The chemical problem at this site was to satisfy two kinds of surface at once: the exposed edge of a β-strand, with backbone groups available for hydrogen bonding, and the largely nonpolar patches between that strand and the neighbouring helices. The target was a zeta toxin domain-containing protein from Actinomycetes, and the binder was a 65-residue minibinder. All structures and outcomes here were computed, with effects on binding inferred from predicted complexes rather than measured.

Target sequence: MLAAVMVVEGILRTPEGEGHYDTGWSLYQALAKNTRLYLLSAVWTEEQSRLWLAKRELRGHINYIHQPAAGPAGRLEALERLRSWRVGLVLEPDPTCAAAELDAGWNTAVITHAAYSQPQWRPDYPGTPRPWDDLTEAVERQTELRLTPHRTEQP

Starting binder: SEEDREIARIARAILRAVAKSAPDEVYVNLPLRRRNRPAVAALLEEELRKSRRFRGPFRLAVAAR

This is the structural model for those sequences.
């Protein structure tokens, strides 16, 4: 059974308060039955997370991981704590973080609510940069790197 | 192909959750790490189209390892 990591902000919890997204709620319930689910939060202390989850009777996850700082570097640092736990999929609201996660060898899916998203995150954004398209390019680039096996991670 | 079944199950859970709540409010990108998995991506994309609850675009990206 694969482990999964769900980023709480932007998938499960709304940024303005104690509300939740219905999609994230339904997804949490489904994944708790089918995966070893971990939660990852950059904003909540363990106590805040415990209280919020207990109030909603969300008890299907294995544990909670606190991200030390916002942004891709902090997200990756938190995820490295799970490297040995066979994480099959990271559920990420931020496509910039998702691209960094893919580059670091994680399997990452982007799930972002329109209300949470930045305009440039969206697949139909007309301008640049376009982080959504960067995910596709990162996938294609990883394919090319796989075709040149002489490269090593740490020469 | 146990890993493929698990990935497909997770992806279907995502799609069902989106269809159940508010489809116009969610964007989903499901990068598959094995390029040999276009059938899984096609099935999930078809399920999104049939739902018609999605108003925005949906994209699948394939991740290679």
């Amino acid at each position: 059974m694969l482990a999964a990591v769900m980023v709480v902000e932007g998938i499960l919890r709304t940024p303005e308060g104690e509300g939740h997204y219905d999609t994230g709620w339904s997804l949490y319930q489904a994944l708790a039955k089918n995966t070893r689910l971990y939660l990852l939060s950059a904003v909540w202390t363990e106590e805040q997370s415990r209280l919020w989850l207990a109030k909603r009777e969300l008890r299907g996850h294995i544990n909670y991981i606190h991200q030390p700082a916002a942004g891709p570097a902090g997200r990756l640092e938190a995820l490295e704590r799970l490297r040995s736990w066979r994480v099959g999929l990271v559920l990420e609201p931020d496509p910039t973080c998702a691209a960094a996660e893919l580059d670091a060898g994680w399997n990452t899916a982007v799930i972002t609510h329109a209300a949470y998203s930045q305009p440039q995150w969206r697949p139909d954004y007309p301008g640049t940069p376009r982080p959504w398209d960067d995910l596709t390019e990162a996938v294609e680039r990883q394919t090319e790197l796989r075709l040149t096996p002489h490269r090593t991670e740490q020469p | 192909s146990e890993e493929d079944r698990e990935i497909a199950r997770i992806a279907r859970a995502i799609l069902r959750a989106v269809a159940k709540s508010a489809p116009d409010e969610v964007y989903v990108n499901l990068p598959l790490r094995r390029r040999n998995r276009p059938a899984v991506a096609a099935l999930l994309e078809e399920e999104l189209r049939k739902s018609r609850r999605f108003r925005g675009p949906f994209r699948l990206a394939v991740a290679a390892r």

In the starting model, the binder's first helix lay against target Leu27, Leu31 and Leu89, while its strand paired with the target's at Val110 and Thr112. Each trial mutated the incumbent, the best design up to that point.

## Trial 1: Val26 to Ile

Val26, on the binder's strand, rested against target Thr23 and His113. My reading of the prediction was that Ile strengthened binding, and it was carried forward. It kept both contacts and added target Ile111, so the extra carbon probably filled nonpolar space while preserving the β-branching that suits a strand.

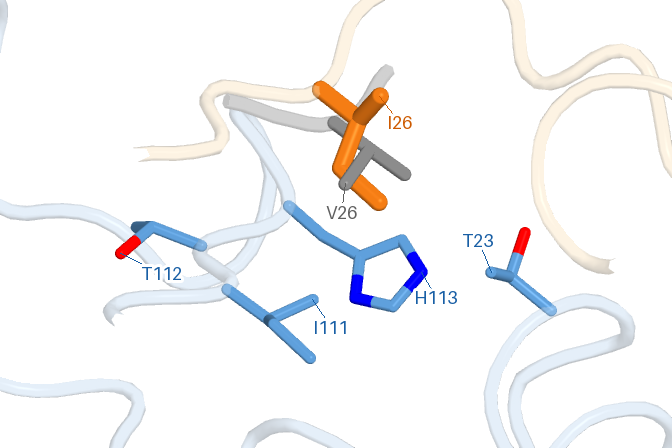
Val26 to Ile near target Thr23, Ile111 and His113, with the old side chain gray, the new one orange and target residues blue. Each close-up shows one of several predicted models, with close polar atoms joined by dashes; the discussion ignores those that don't recur across predictions.

## Trial 2: Tyr27 to Pro

Binder Tyr27 paired its backbone with target Thr112 and laid its ring among Ala114, Arg122, Pro123 and Trp132. Pro was expected to weaken the complex greatly, and no reliable binding mode emerged. Proline lacks an amide hydrogen and restricts the backbone, which probably disrupted strand pairing.

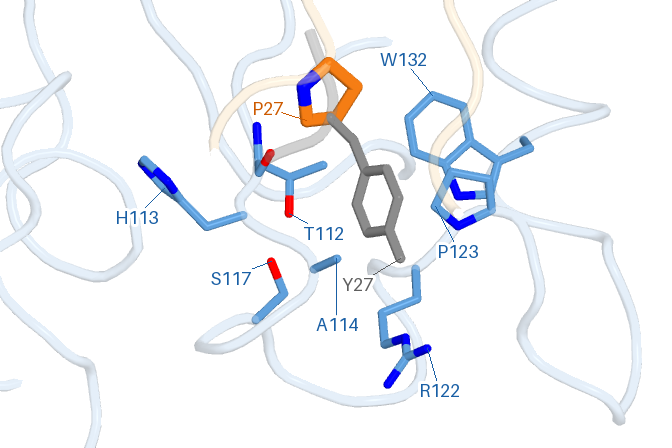
Tyr27 to Pro, with target Thr112, Arg122, Pro123 and Trp132.

## Trial 3: Pro23 to Lys, Tyr27 to Met, Leu32 to Ile

Alongside another change at Tyr27 came two in binder loops, where Pro23 grazed target Thr23 and Leu32 grazed target Val139. Against the incumbent, the combination raised predicted affinity, and all three mutations were kept.

Lys23 formed a salt bridge with target Asp22. Met27 retained the Thr112 backbone bond and contacts with Arg122 and Trp132, while Ile32 found no stable partner. The new charge pair may have helped, but no mutation could be credited alone.

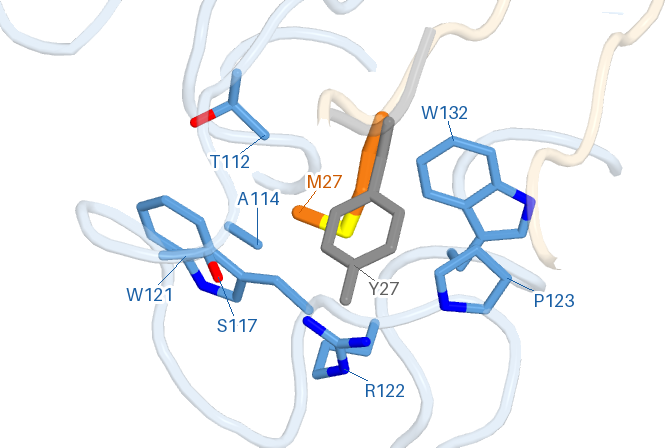
Tyr27 to Met, with target Thr112, Arg122, Pro123 and Trp132.

## Trial 4: Met27 to Ser

Binder Met27 touched target Thr112, Arg122 and Trp132. Compared with the incumbent, Ser was predicted to reduce affinity. The backbone bond survived, but the side chain touched only target Pro123, and binder Lys23 lost its salt bridge. Serine was probably too small to cover this surface.

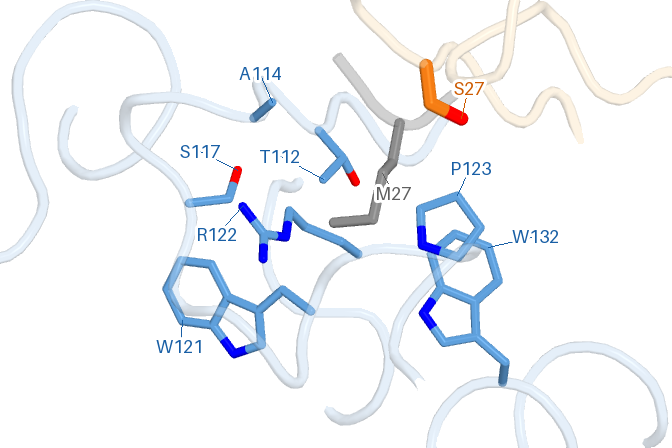
Met27 to Ser, with target Thr112, Arg122, Pro123 and Trp132.

## Trial 5: Asn36 to Asp

Asn36, in the binder's second helix, hydrogen-bonded to target Thr143 and leaned on Arg146. Following the mutation, the modelled binder held the target more weakly. Asp made no lasting contact, and binder Arg33 lost a salt bridge to target Glu140. The carboxylate may have missed the amide's ability to donate a hydrogen bond, or been repelled by nearby target glutamates.

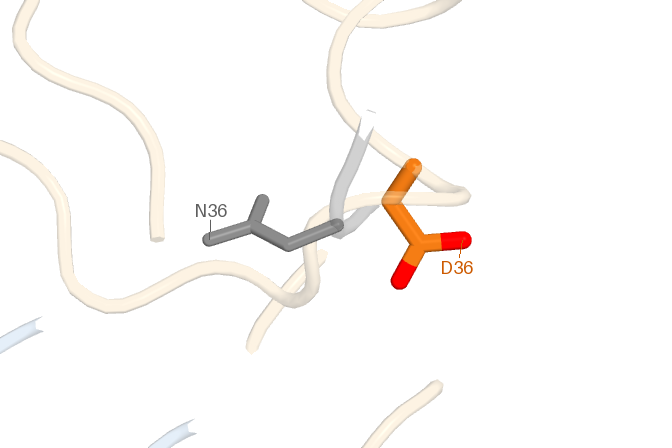
Asn36 to Asp, with the old binder laid onto the new pose and no target residue near enough to draw.

## Trial 6: Arg35 to Glu

Binder Arg35, in the same helix, formed salt bridges with target Glu140 and Glu144 and touched Thr143. For Glu, the model expected binding to fall sharply, and it could not place the binder with confidence. The charge reversal presumably turned attraction to both glutamates into repulsion.

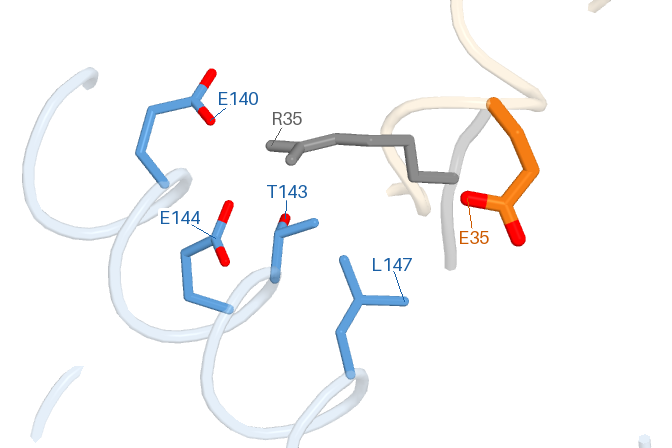
Arg35 to Glu, with target Glu140, Thr143, Glu144 and Leu147.

## Trial 7: Ile14 to Lys

Ile14, on the binder's first helix, nestled among target Leu27, Leu91 and Ile111. The prediction, as I read it, was that Lys weakened binding severely. No dependable complex was found, probably because this hydrocarbon pocket offered nothing to compensate a buried charge.

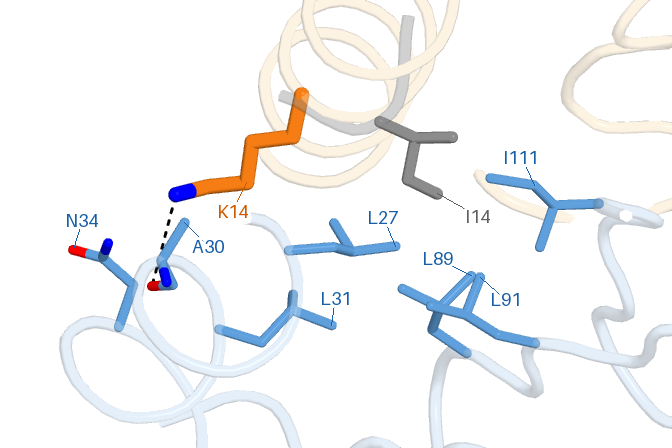
Ile14 to Lys, with target Leu27, Leu31, Leu91 and Ile111.

## Trial 8: Glu25 to Asp

Binder Glu25, just before the strand, made a backbone bond with target Ala114 and a salt bridge with Arg122. Asp was expected to strengthen the complex, and it joined the incumbent. It kept the Ala114 bond but lost the salt bridge, while binder Ile10 regained contact with target Leu31. The shorter side chain may have suited the loop, though the contacts did not clearly explain the gain.

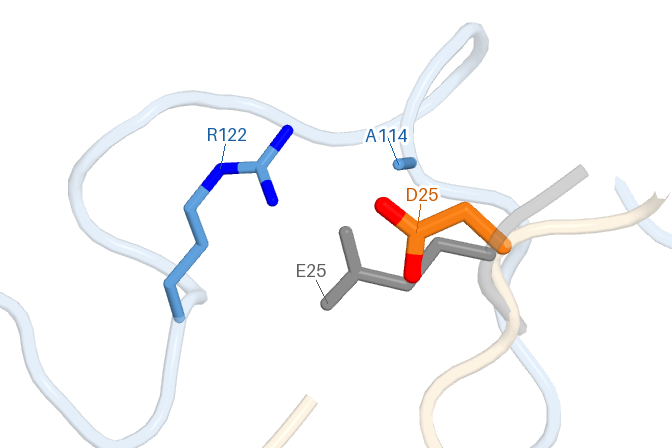
Glu25 to Asp, with target Ala114 and Arg122.

## Trial 9: Arg37 to Ala

Arg37, in the binder's second helix, sat near the like charge of target Arg146. With the incumbent as the baseline, Ala lowered predicted affinity drastically and left no trustworthy pose. Removing an apparent repulsion should have helped, so the contacts did not account for this. The arginine may have supported the binder's own fold.

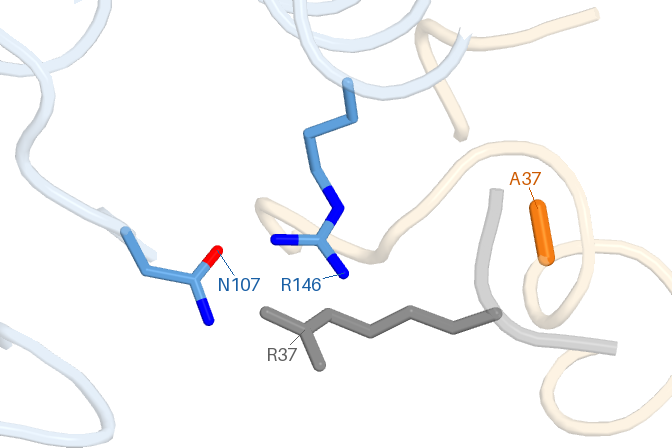
Arg37 to Ala, with the variant laid onto the earlier pose near target Asn107 and Arg146.

## Trial 10: Ile26 to Asn, Val28 to Leu, Asn29 to Lys

On the binder's strand, Ile26 touched target Thr23 and His113, Val28 brushed Val110 and Trp132, and Asn29 paired with Val110 while contacting Trp132 and Leu135. Together the mutations were predicted to reduce affinity greatly, with no credible complex. Losing two β-branched residues may have destabilized the strand, but the individual effects could not be separated.

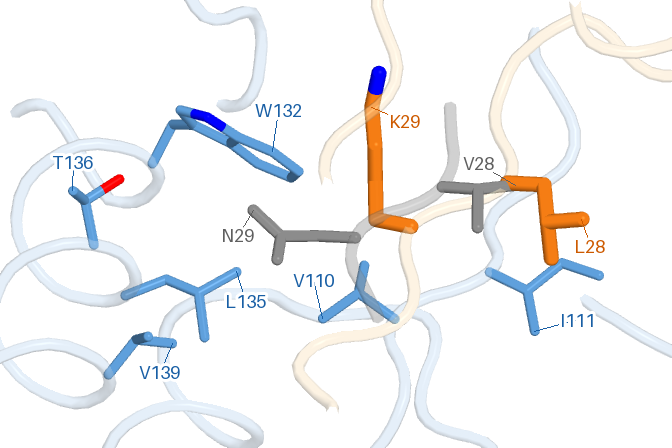
Asn29 to Lys and Val28 to Leu, with target Val110, Ile111, Trp132 and Leu135.

## Trial 11: Pro31 to Val

Pro31, at the end of the binder's strand, lay against target Leu89, Asn107, Thr108 and Ala109. With Val, the binder was modelled as binding more strongly, and it became the incumbent.

Val31 gained a backbone bond with target Thr108 and reached Leu102 and Leu135. Restoring an amide hydrogen probably extended the strand pairing. The binder also shifted, and its Arg33 now engaged target Gly105 to Asn107.

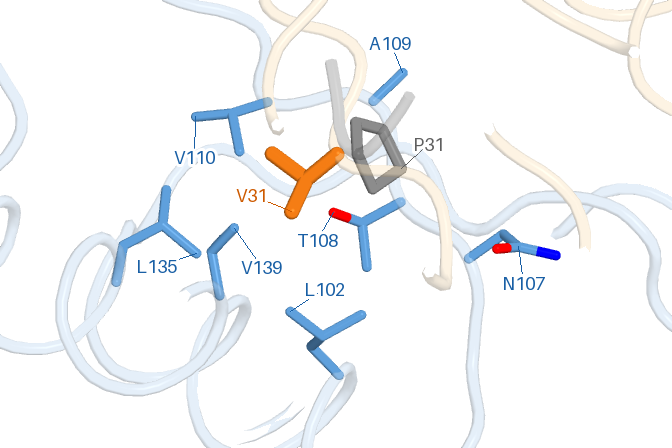
Pro31 to Val, with target Leu102, Thr108 and Leu135.

## Trial 12: Met27 to Pro, Val31 to Leu, Arg33 to Gln

Binder Met27 and Val31 paired with target Thr112 and Thr108, respectively. Arg33, in the following loop, hydrogen-bonded to target Gly105 and Asn107 and rested on Trp106. For the three mutations together, the model expected binding to fall steeply.

The binder moved and all those hydrogen bonds disappeared, although Leu31 touched target Leu102, Val110, Leu135 and Val139. Nonpolar contact apparently could not replace the bonds, but this trial did not apportion the loss.

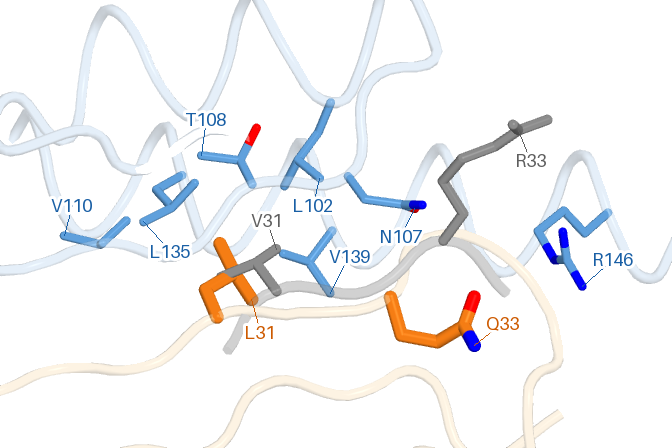
Val31 to Leu and Arg33 to Gln, with target Leu102, Asn107, Thr108 and Leu135.

## Trial 13: Val28 to Tyr

Val28, midway along the binder's strand, contacted target Ile111. I took the prediction to mean that Tyr weakened binding greatly. It still touched Ile111, but the pose changed and the first helix lost contacts with target Gly88 and Asn34. The ring was probably too bulky to fit without displacing the binder.

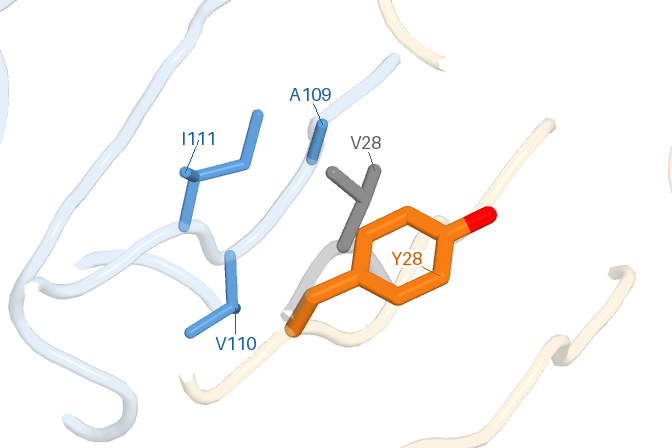
Val28 to Tyr, with target Ala109, Val110 and Ile111.

## Trial 14: Asn29 to Arg

Binder Asn29 paired with target Val110 and touched Trp132. Arg was expected to leave the complex about as stable as before, and the incumbent stayed. Both interactions persisted, suggesting that this position contributed mainly through its backbone and had room for a long, charged side chain.

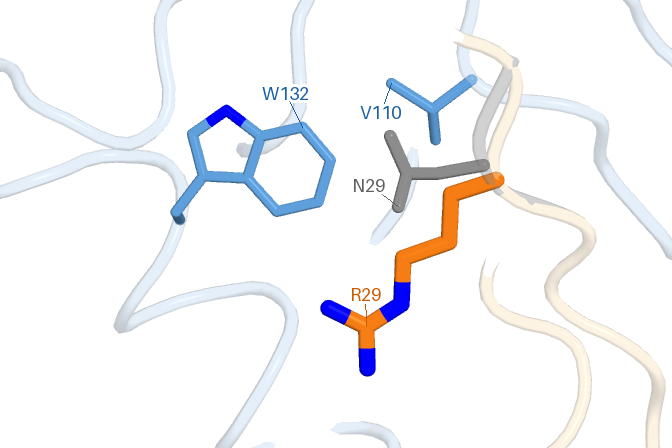
Asn29 to Arg, with target Val110 and Trp132.

## Trial 15: Met27 to Pro

Binder Met27 hydrogen-bonded to the backbone of target Thr112 and touched Pro123. Against the incumbent, Pro alone lowered predicted affinity sharply. A backbone bond to Thr112 remained, necessarily through proline's carbonyl, but the binder shifted and its Asp25 lost the bond to target Ala114. As in trial 2, proline appeared to distort this end of the strand.

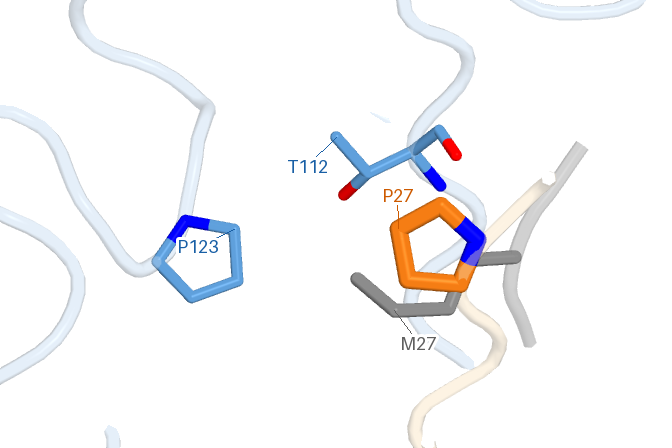
Met27 to Pro, with target Thr112 and Pro123.

## Trial 16: Val31 to Leu

Binder Val31 paired with target Thr108 and contacted Leu102 and Leu135. Leu, compared with the incumbent, was predicted to reduce affinity. It kept the backbone bond and Leu135 but exchanged Leu102 for Val110, and contacts along the first helix rearranged. Valine's compact, β-branched shape probably fitted better.

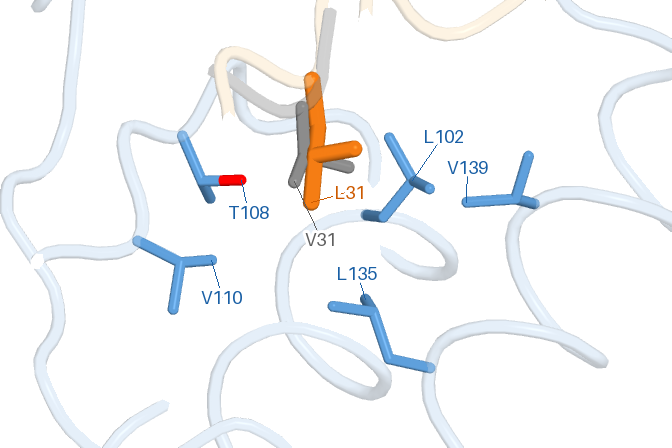
Val31 to Leu, with target Leu102, Thr108, Val110 and Leu135.

## Trial 17: Met27 to Pro, Asn29 to Arg, Arg33 to Gln

These binder residues were hydrogen-bonded to target Thr112, Val110 and the loop from Gly105 to Asn107, respectively. Following the three mutations, modelled binding was much weaker. The binder shifted, Pro27 lost the Thr112 bond and Gln33 lost the Gly105 bond, while Arg29 stayed paired with Val110. Pro27 had already caused a large predicted loss alone, so Gln33's share remained unclear.

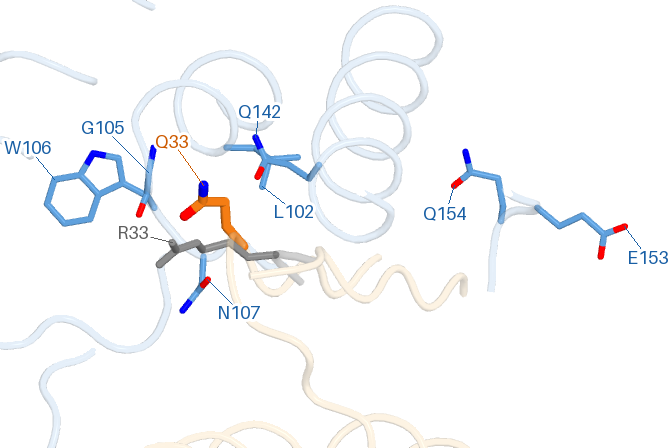
Arg33 to Gln, with target Gly105, Trp106, Asn107 and Gln142.

## Trial 18: Arg33 to Gln

Binder Arg33 lay across target Gly105, Trp106 and Asn107, hydrogen-bonding to the first and last. For Gln alone, the model expected binding to fall a long way. Gln kept the backbone bond to Asn107 and reached target Leu102 and Gln142, but lost Trp106 and the Gly105 bond. Binder Arg34 also let go of target Gln142 and Arg146. Arginine's length and guanidinium group probably secured this end of the interface.

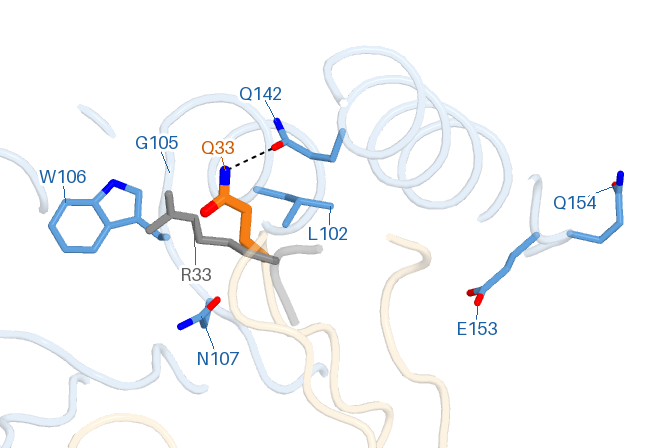
Arg33 to Gln, with target Leu102, Gly105, Trp106, Asn107 and Gln142.

## The final design

The best design was that of trial 11, carrying Lys23, Asp25, Ile26, Met27, Val31 and Ile32. Its interface was modelled with confidence, and it was predicted to bind far better than the starting design.

Final binder: SEEDREIARIARAILRAVAKSAKDDIMVNLVIRRRNRPAVAALLEEELRKSRRFRGPFRLAVAAR

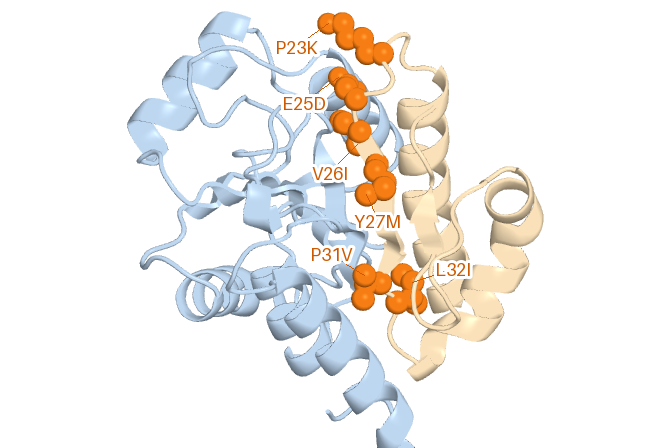
The whole final complex, with the target pale blue, the binder pale orange and side chains that differ from the start as orange spheres.

## What the target wanted

The predictions favored uninterrupted backbone pairing, with binder positions 25, 27, 29 and 31 bonded to target Ala114, Thr112, Val110 and Thr108. Along this stretch they preferred Asp at 25, Ile at 26 and Val at 28 and 31. Position 27 suited a sizeable side chain such as Met, while 29 accepted Asn or Arg.

Beside the strand, they favored a nonpolar helix face, with binder Ile10 against target Leu2 and Leu89, and Ile14 against target Leu27, Leu31 and Leu91. Beyond it, they favored Arg33 reaching the target's Gly105 backbone. Binder Arg35, Asn36 and Arg37 also seemed worth keeping, although they were tested before the shift in trial 11 and made no steady target contacts in the final model.

The changes to avoid, by these predictions, were Pro at 27 or 31, Ser at 27, a bulky ring at 28, Leu at 31, Gln at 33, a buried charge at 14, acids at 35 or 36, and Ala at 37.